# A nanobody against mosquito Migration and invasion enhancer 1

The target is Migration and invasion enhancer 1 from mosquitoes (Culicidae), possibly a single domain of it. The site consists mostly of loops, with a few helical residues.

Target sequence: MENIVKNENINVTPQTRVEIEYCNICNSKPQCLELATIIRERIPDAEVVCRSGRRGSFEVQINDTLVHSKLSSLAFPDYEQVVENVRNAKEGRPVQTVAQQPITECVVQ

Starting nanobody: EVQLVESGGGLVQPGGSLTLSCAASGFTSTISIMAWYRQAPGKKRELVAGVFSSGDPFYMDSVKGRFTISRDNAKNSVYLQMNSLRAEDTAVYYCAALSRLNPHKAYWGQGTLVTVSS

Backbone model:
Amino acid sequence: MENIVKNENINVTPQTRVEIEYCNICNSKPQCLELATIIRERIPDAEVVCRSGRRGSFEVQINDTLVHSKLSSLAFPDYEQVVENVRNAKEGRPVQTVAQQPITECVVQ
Amino acid sequence: EVQLVESGGGLVQPGGSLTLSCAASGFTSTISIMAWYRQAPGKKRELVAGVFSSGDPFYMDSVKGRFTISRDNAKNSVYLQMNSLRAEDTAVYYCAALSRLNPHKAYWGQGTLVTVSS
Repeated sequence: MENIVKNENINVTPQTRVEIEYCNICNSKPQCLELATIIRERIPDAEVVCRSGRRGSFEVQINDTLVHSKLSSLAFPDYEQVVENVRNAKEGRPVQTVAQQPITECVVQ
Repeated sequence: EVQLVESGGGLVQPGGSLTLSCAASGFTSTISIMAWYRQAPGKKRELVAGVFSSGDPFYMDSVKGRFTISRDNAKNSVYLQMNSLRAEDTAVYYCAALSRLNPHKAYWGQGTLVTVSS
């Protein structure tokens, strides 16, 4: 609760919660803070939490739905796609999971 | 053009060993991490082990003590020494790499099949 960054007001909408697990020893905290800043700027009533966790992680959950996994895909998420998933969740639309890279790709993506 | 080329897969008895190799070419900047993933039939692709440009490795718990990952930064190559293989290690193994300049896009090899069967 102490991590909520948006102002309380009379017309509080349902909280959209974004939790980002990052690897501290991988120096991934700056990426988490950058993504959190972007989310808060674009969707001010979203609650965004950066939490240190597993080695190699950068796992983005929106309302407990996993939308990106660095442990699964190696890559950091597309920040704009994360923002759109947060917007979709806030507005009651299905979130779009950031897809894993297709295993059929051979050498260039 | 970025390329990742895996080799070393094959059929092996339980308790046996294999070494997987992957050579990366076409990267214009430091490869921040090289990793091995695997995908067994009907399962999601999962991380097996990774290694940072510093040489520091990390492993999933089920392979710790049996697998060793290493890299040669001069050759942009990563290796996975797999010992004490078990039937549950059967999977297609994929090499993956992430450059420092574009951390939002991973590059993948075509995969090499490892079959552990009696």

Numbering is sequential along each chain, and residues belong to the binder unless marked as the target's. Every structure and outcome here is a model's prediction, not a measurement.

At the start, target loop residue L74 is surrounded by the binder's I33, A35, Y37, L98 and A106. CDR2 meets target C26, R55 and G56, while CDR3 follows target F76, P77 and Y79.

## CDR2 and the CDR3 loop

The first variant, D56F in CDR2, ranks far lower than the start. The aspartate has no stable contact, yet with phenylalanine the model cannot place the binder reliably. The contacts do not explain why.

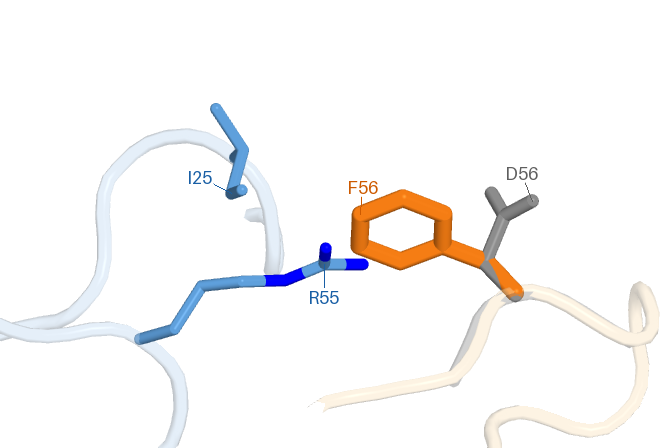
D56F overlaid on the earlier pose, with the old side chain gray, the new one orange, and target I25 and R55 blue. These views use one predicted model apiece and draw its polar contacts as dashes; the text counts only contacts that most of the models share.

Pairing L98E with H104G in CDR3 greatly reduces predicted binding. L98 lay against target L74 and A75, while H104 hydrogen-bonded to the backbone of target P77 and touched target Y79. No dependable pose remains, and this variant cannot separate the edits.

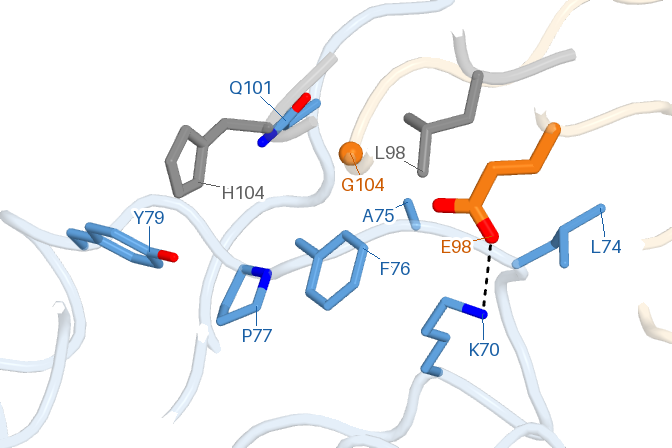
L98E and H104G near target K70, L74, P77 and Y79.

With H104F, predicted binding is essentially unchanged. Phenylalanine trades the histidine's contacts for packing against target F76, which may offset the lost hydrogen bond. The edit is not kept.

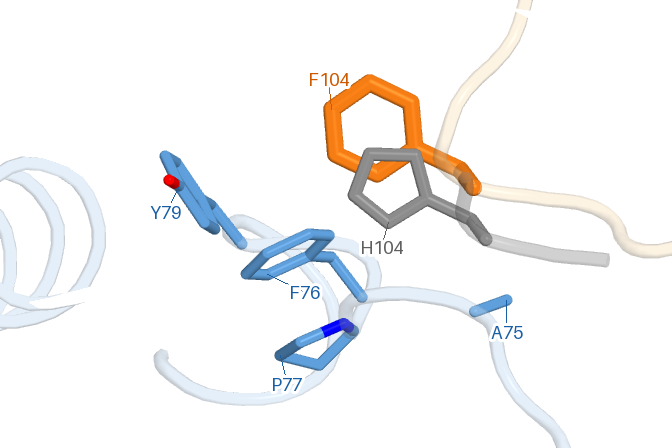
H104F beside target F76, P77 and Y79.

Y107D, also in CDR3, ranks about level with the start and is set aside. The pose shifts, but neither side chain steadily touches the target.

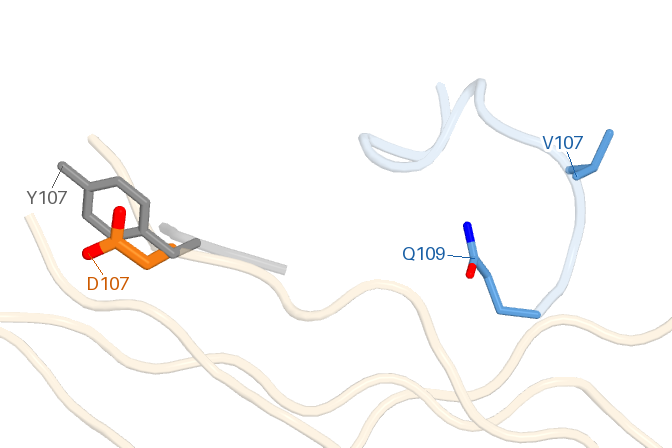
Y107D with target V107 and Q109.

H104G alone ranks far lower and leaves the pose uncertain, so it could account for the earlier double variant's result. Since phenylalanine is tolerated, the likely cost is the missing ring or glycine's added flexibility.

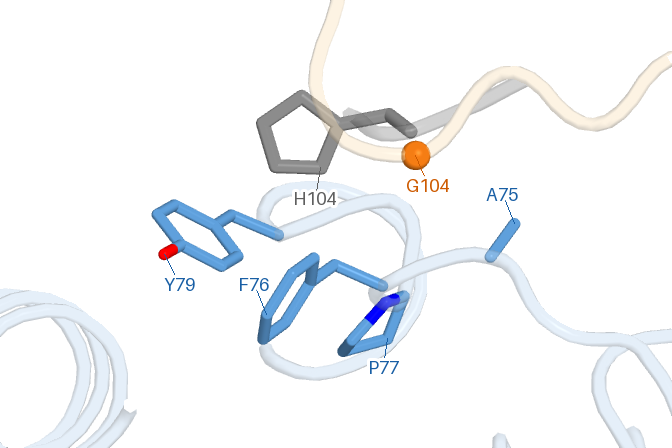
H104G overlaid on the earlier pose, near target F76, P77 and Y79.

## Around target L74 and the I25 helix

A106P in CDR3 improves predicted binding. Alanine touched target L74 and made a backbone hydrogen bond to target Q101; proline gives up that bond and rests on target L74 and A75. Its ring may stiffen the loop usefully, although the shifted pose loses other contacts, including the bond from R45 to target S72. This becomes the best design so far.

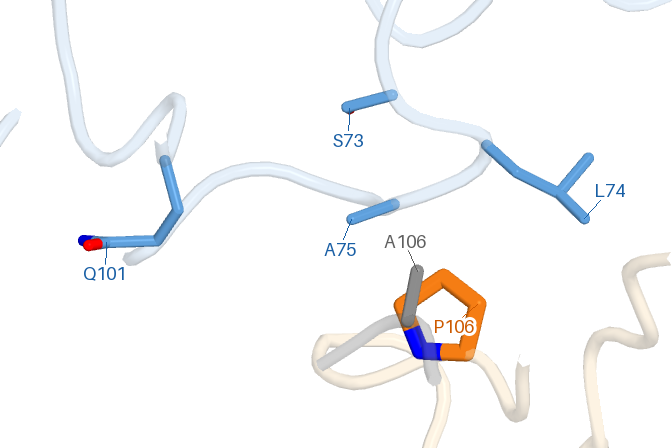
A106P among target S73, L74, A75 and Q101.

Adding P57A in CDR2 and L98E in CDR3 gives a variant that ranks higher, and both edits are carried forward. A57 retains the backbone hydrogen bond to target R55. L98, which by now touched target L74 and F76, becomes a glutamate that still meets target L74 and forms a salt bridge with target K70. As the pose shifts, F52 reaches target C23 and D56 reaches target R55. The charge pair is a plausible cause, though neither edit is isolated.

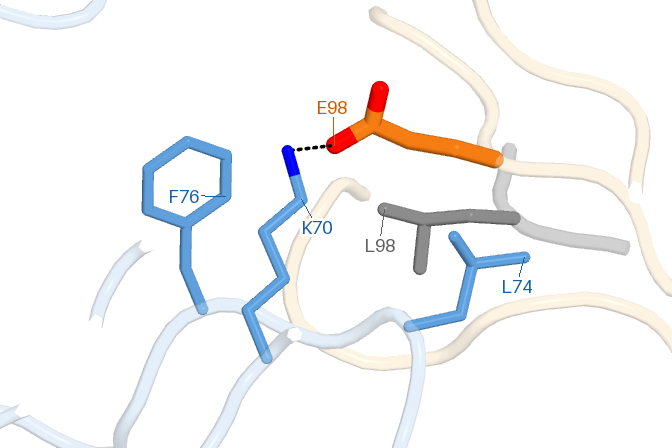
L98E with target K70, L74 and F76.

S32N in CDR1 and F52L in CDR2 together improve predicted binding, and both join the best design so far. Position 32 makes no lasting contact either way. F52 spanned target C23, I25, C26 and R55, whereas leucine keeps to target I25 and C26. A smaller hydrophobe may fit this helix better, but N32 could contribute indirectly.

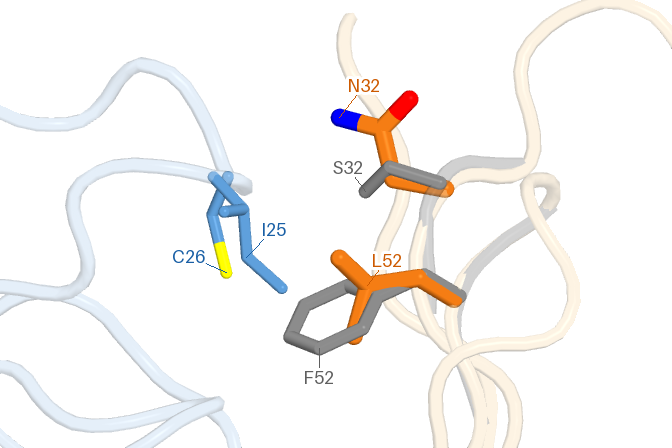
F52L and S32N with target I25 and C26, the old binder overlaid on the new pose.

Predicted binding is sharply reduced by A35F in CDR1. Alanine grazed target L74, while phenylalanine only brushes target K70 in a different pose. There is probably no room for a ring in the earlier arrangement.

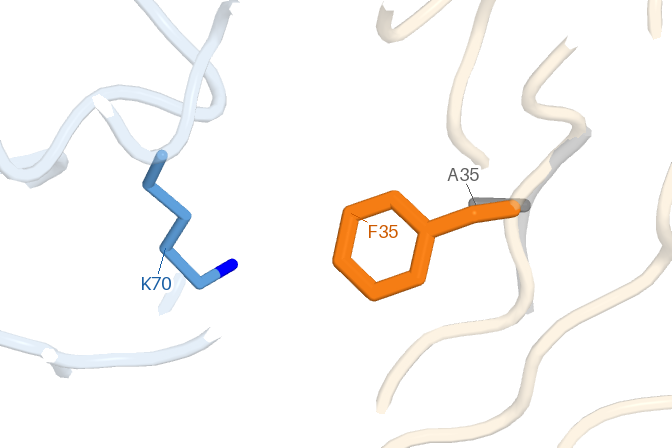
A35F near target K70, the old binder overlaid on the new pose.

D56V in CDR2 with A96Y in CDR3 ranks far lower. D56 lay against target I25 and R55, and A96 just reached target L74; the variant has no reliable pose. Crowding by tyrosine, loss of the aspartate, or both could be responsible.

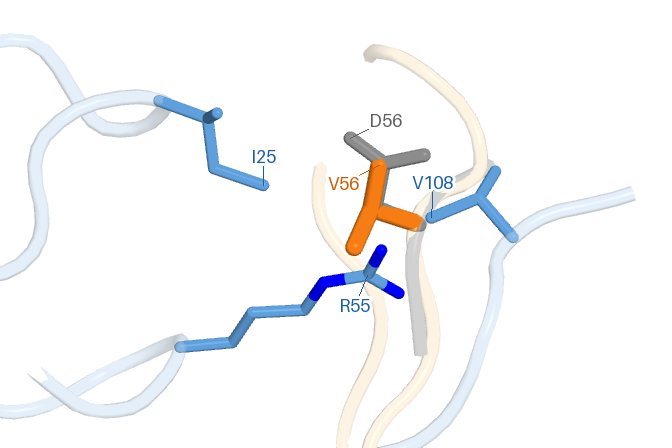
D56V overlaid on the earlier pose, near target I25, R55 and V108.

E98V strongly reduces predicted binding. Valine cannot form the salt bridge to target K70, and the model no longer settles on a pose. Because uncharged leucine supported a pose earlier, valine's short, branched shape probably matters too, perhaps by failing to reach target L74.

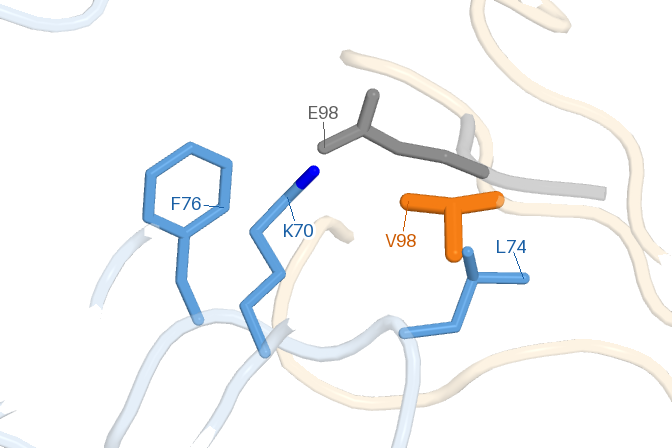
E98V beside target K70, L74 and F76.

## The surfaces facing target R55, L74 and F76

The variant carrying F58V in CDR2 and A97Y in CDR3 ranks far below the best design so far. F58 covered target R55, G56 and L71, but in a different pose valine meets target L74 instead. A97 skimmed target L74, and tyrosine finds no steady partner. Either the lost ring or the added bulk may displace the binder.

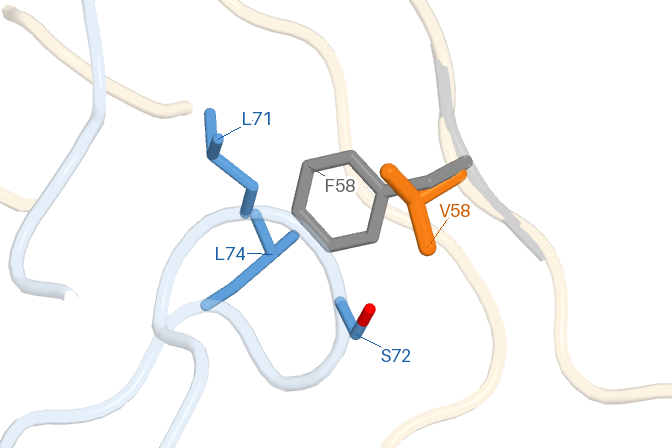
F58V with target L71, S72 and L74, the old binder overlaid on the new pose.

Combining D56R with H104F reduces predicted binding. Arginine stays on target I25 but leaves target R55, possibly through charge repulsion. F104 touches target F76 and Y79 but cannot make histidine's hydrogen bonds to the backbone of target F76 and P77. The shifted pose rearranges framework contacts and breaks the bond from A57 to target R55. H104F was neutral earlier, which tentatively implicates arginine.

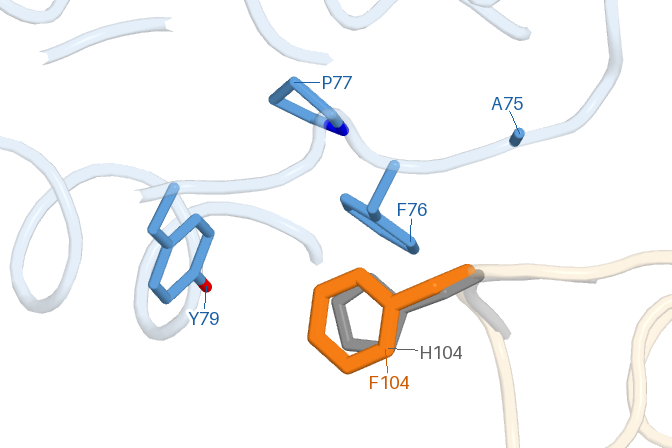
H104F with target A75, F76, P77 and Y79.

F58R with P106V ranks much lower. In a changed pose, arginine bonds to the backbone of target L71 and touches target L74, abandoning the ring's contacts with target R55 and G56. Valine loses proline's hold on target L74 and A75. Both loops change, so the blame cannot be divided.

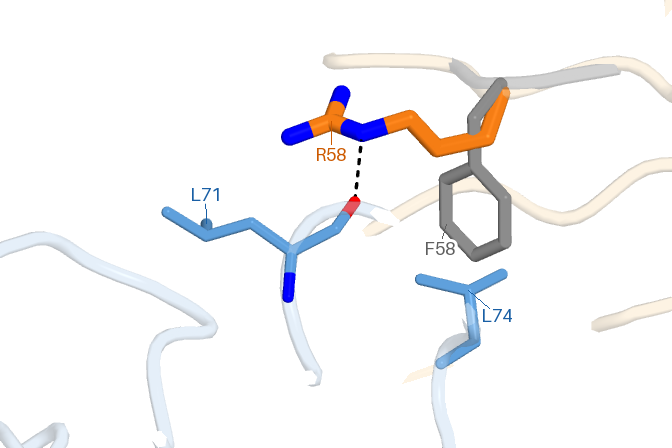
F58R near target L71 and L74, the old binder overlaid on the new pose.

With D56I alone, predicted binding is reduced. Isoleucine loses target R55 and scarcely reaches target I25, and the shift takes F58 off target L71. A small acid seems to suit the neighboring positive charge better than a hydrophobe does.

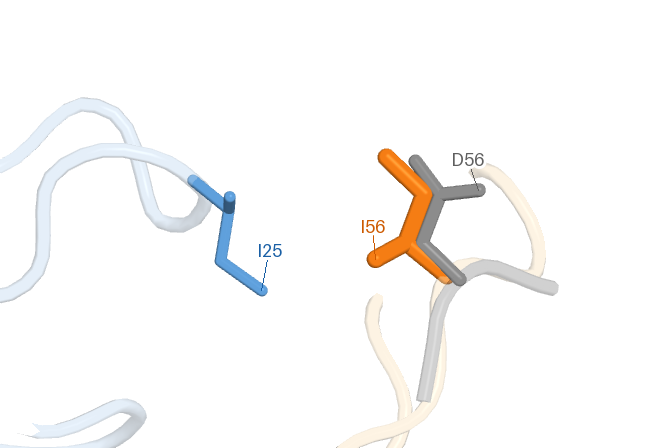
D56I by target I25, the old binder overlaid on the new pose.

I33E in CDR1 plus A96M in CDR3 ranks far lower. I33 rested on target L74 and A96 lightly touched it; now no trustworthy pose emerges. A charge against that leucine and the extra bulk of methionine are both plausible costs.

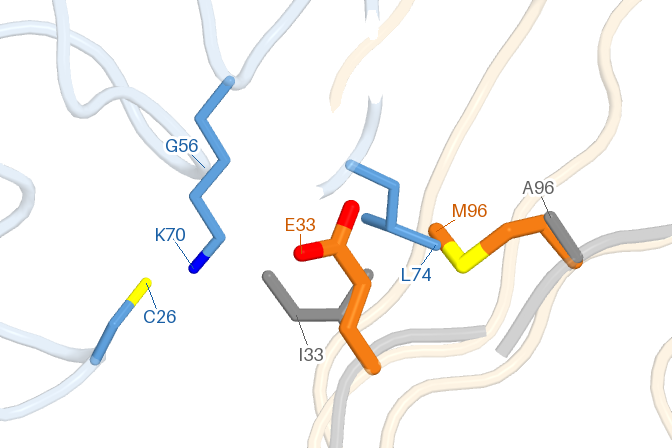
I33E and A96M overlaid on the earlier pose, with target C26, G56, K70 and L74.

D56E with A96V reduces predicted binding. Glutamate keeps target I25 and gains a salt bridge with target R55, while valine meets target L74 more fully than alanine did. Meanwhile, H104 gains target Y79 but loses its bond to the backbone of target F76. These mostly favorable-looking contacts do not readily explain the drop.

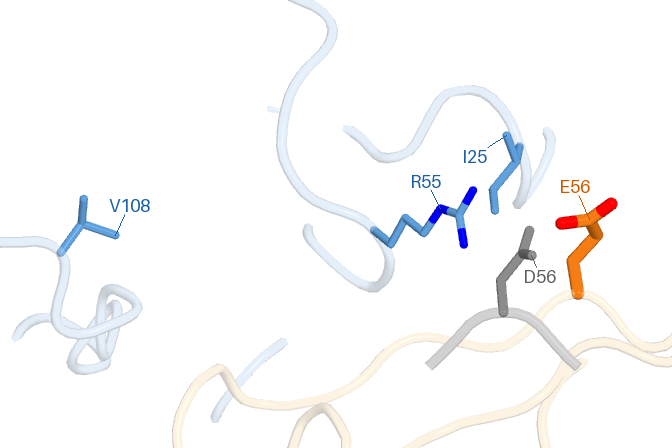
D56E with target I25, R55 and V108.

H104Y with P106A leaves predicted binding about unchanged, and neither edit is kept. Tyrosine lies against target F76 and Y79 without histidine's hydrogen bonds, and alanine retains target L74 but loses target A75. Proline may matter less by now, or tyrosine may compensate for its removal.

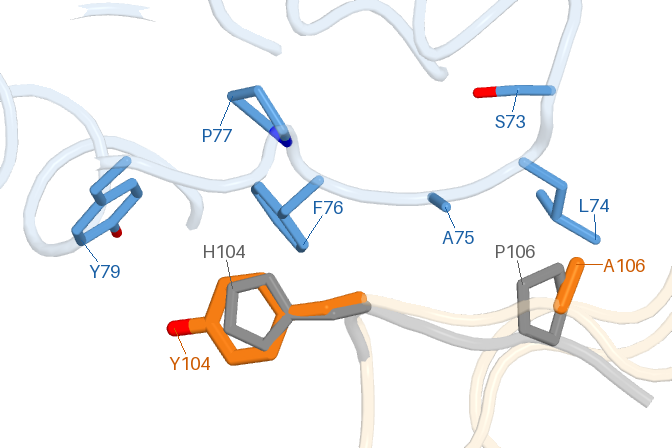
H104Y and P106A near target L74, A75, F76 and Y79.

## The whole interface

The best design overall carries S32N, F52L, P57A, L98E and A106P. It ranks far higher than the start, and its interface is predicted with confidence.

Final sequence: EVQLVESGGGLVQPGGSLTLSCAASGFTSTINIMAWYRQAPGKKRELVAGVLSSGDAFYMDSVKGRFTISRDNAKNSVYLQMNSLRAEDTAVYYCAAESRLNPHKPYWGQGTLVTVSS

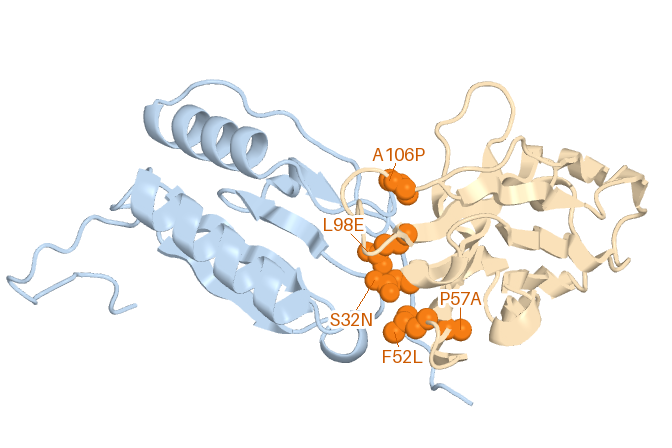
The final complex, with the target pale blue, the binder pale orange and the changed side chains as orange spheres.

The predictions favor a binder that surrounds target L74 with I33, Y37, P106 and the stem of E98, whose acid pairs with target K70. Y37 also hydrogen-bonds to that loop's backbone. At 104 they favor a ring beside target F76, whether histidine, phenylalanine or tyrosine. In CDR2, the preferred combination is leucine at 52 against target I25 and C26, with aspartate at 56, alanine at 57 and phenylalanine at 58 around target R55. Framework residues L47, D61 and K64 meet the target's Q101 to C106 stretch, though no edit tests them.

The predictions disfavor glycine at 104, valine at 98, a large ring at 35 and hydrophobes at 56. On the weaker evidence of paired edits, they also discourage charge at 33, larger side chains at 96 or 97, longer charged ones at 56, and replacing F58.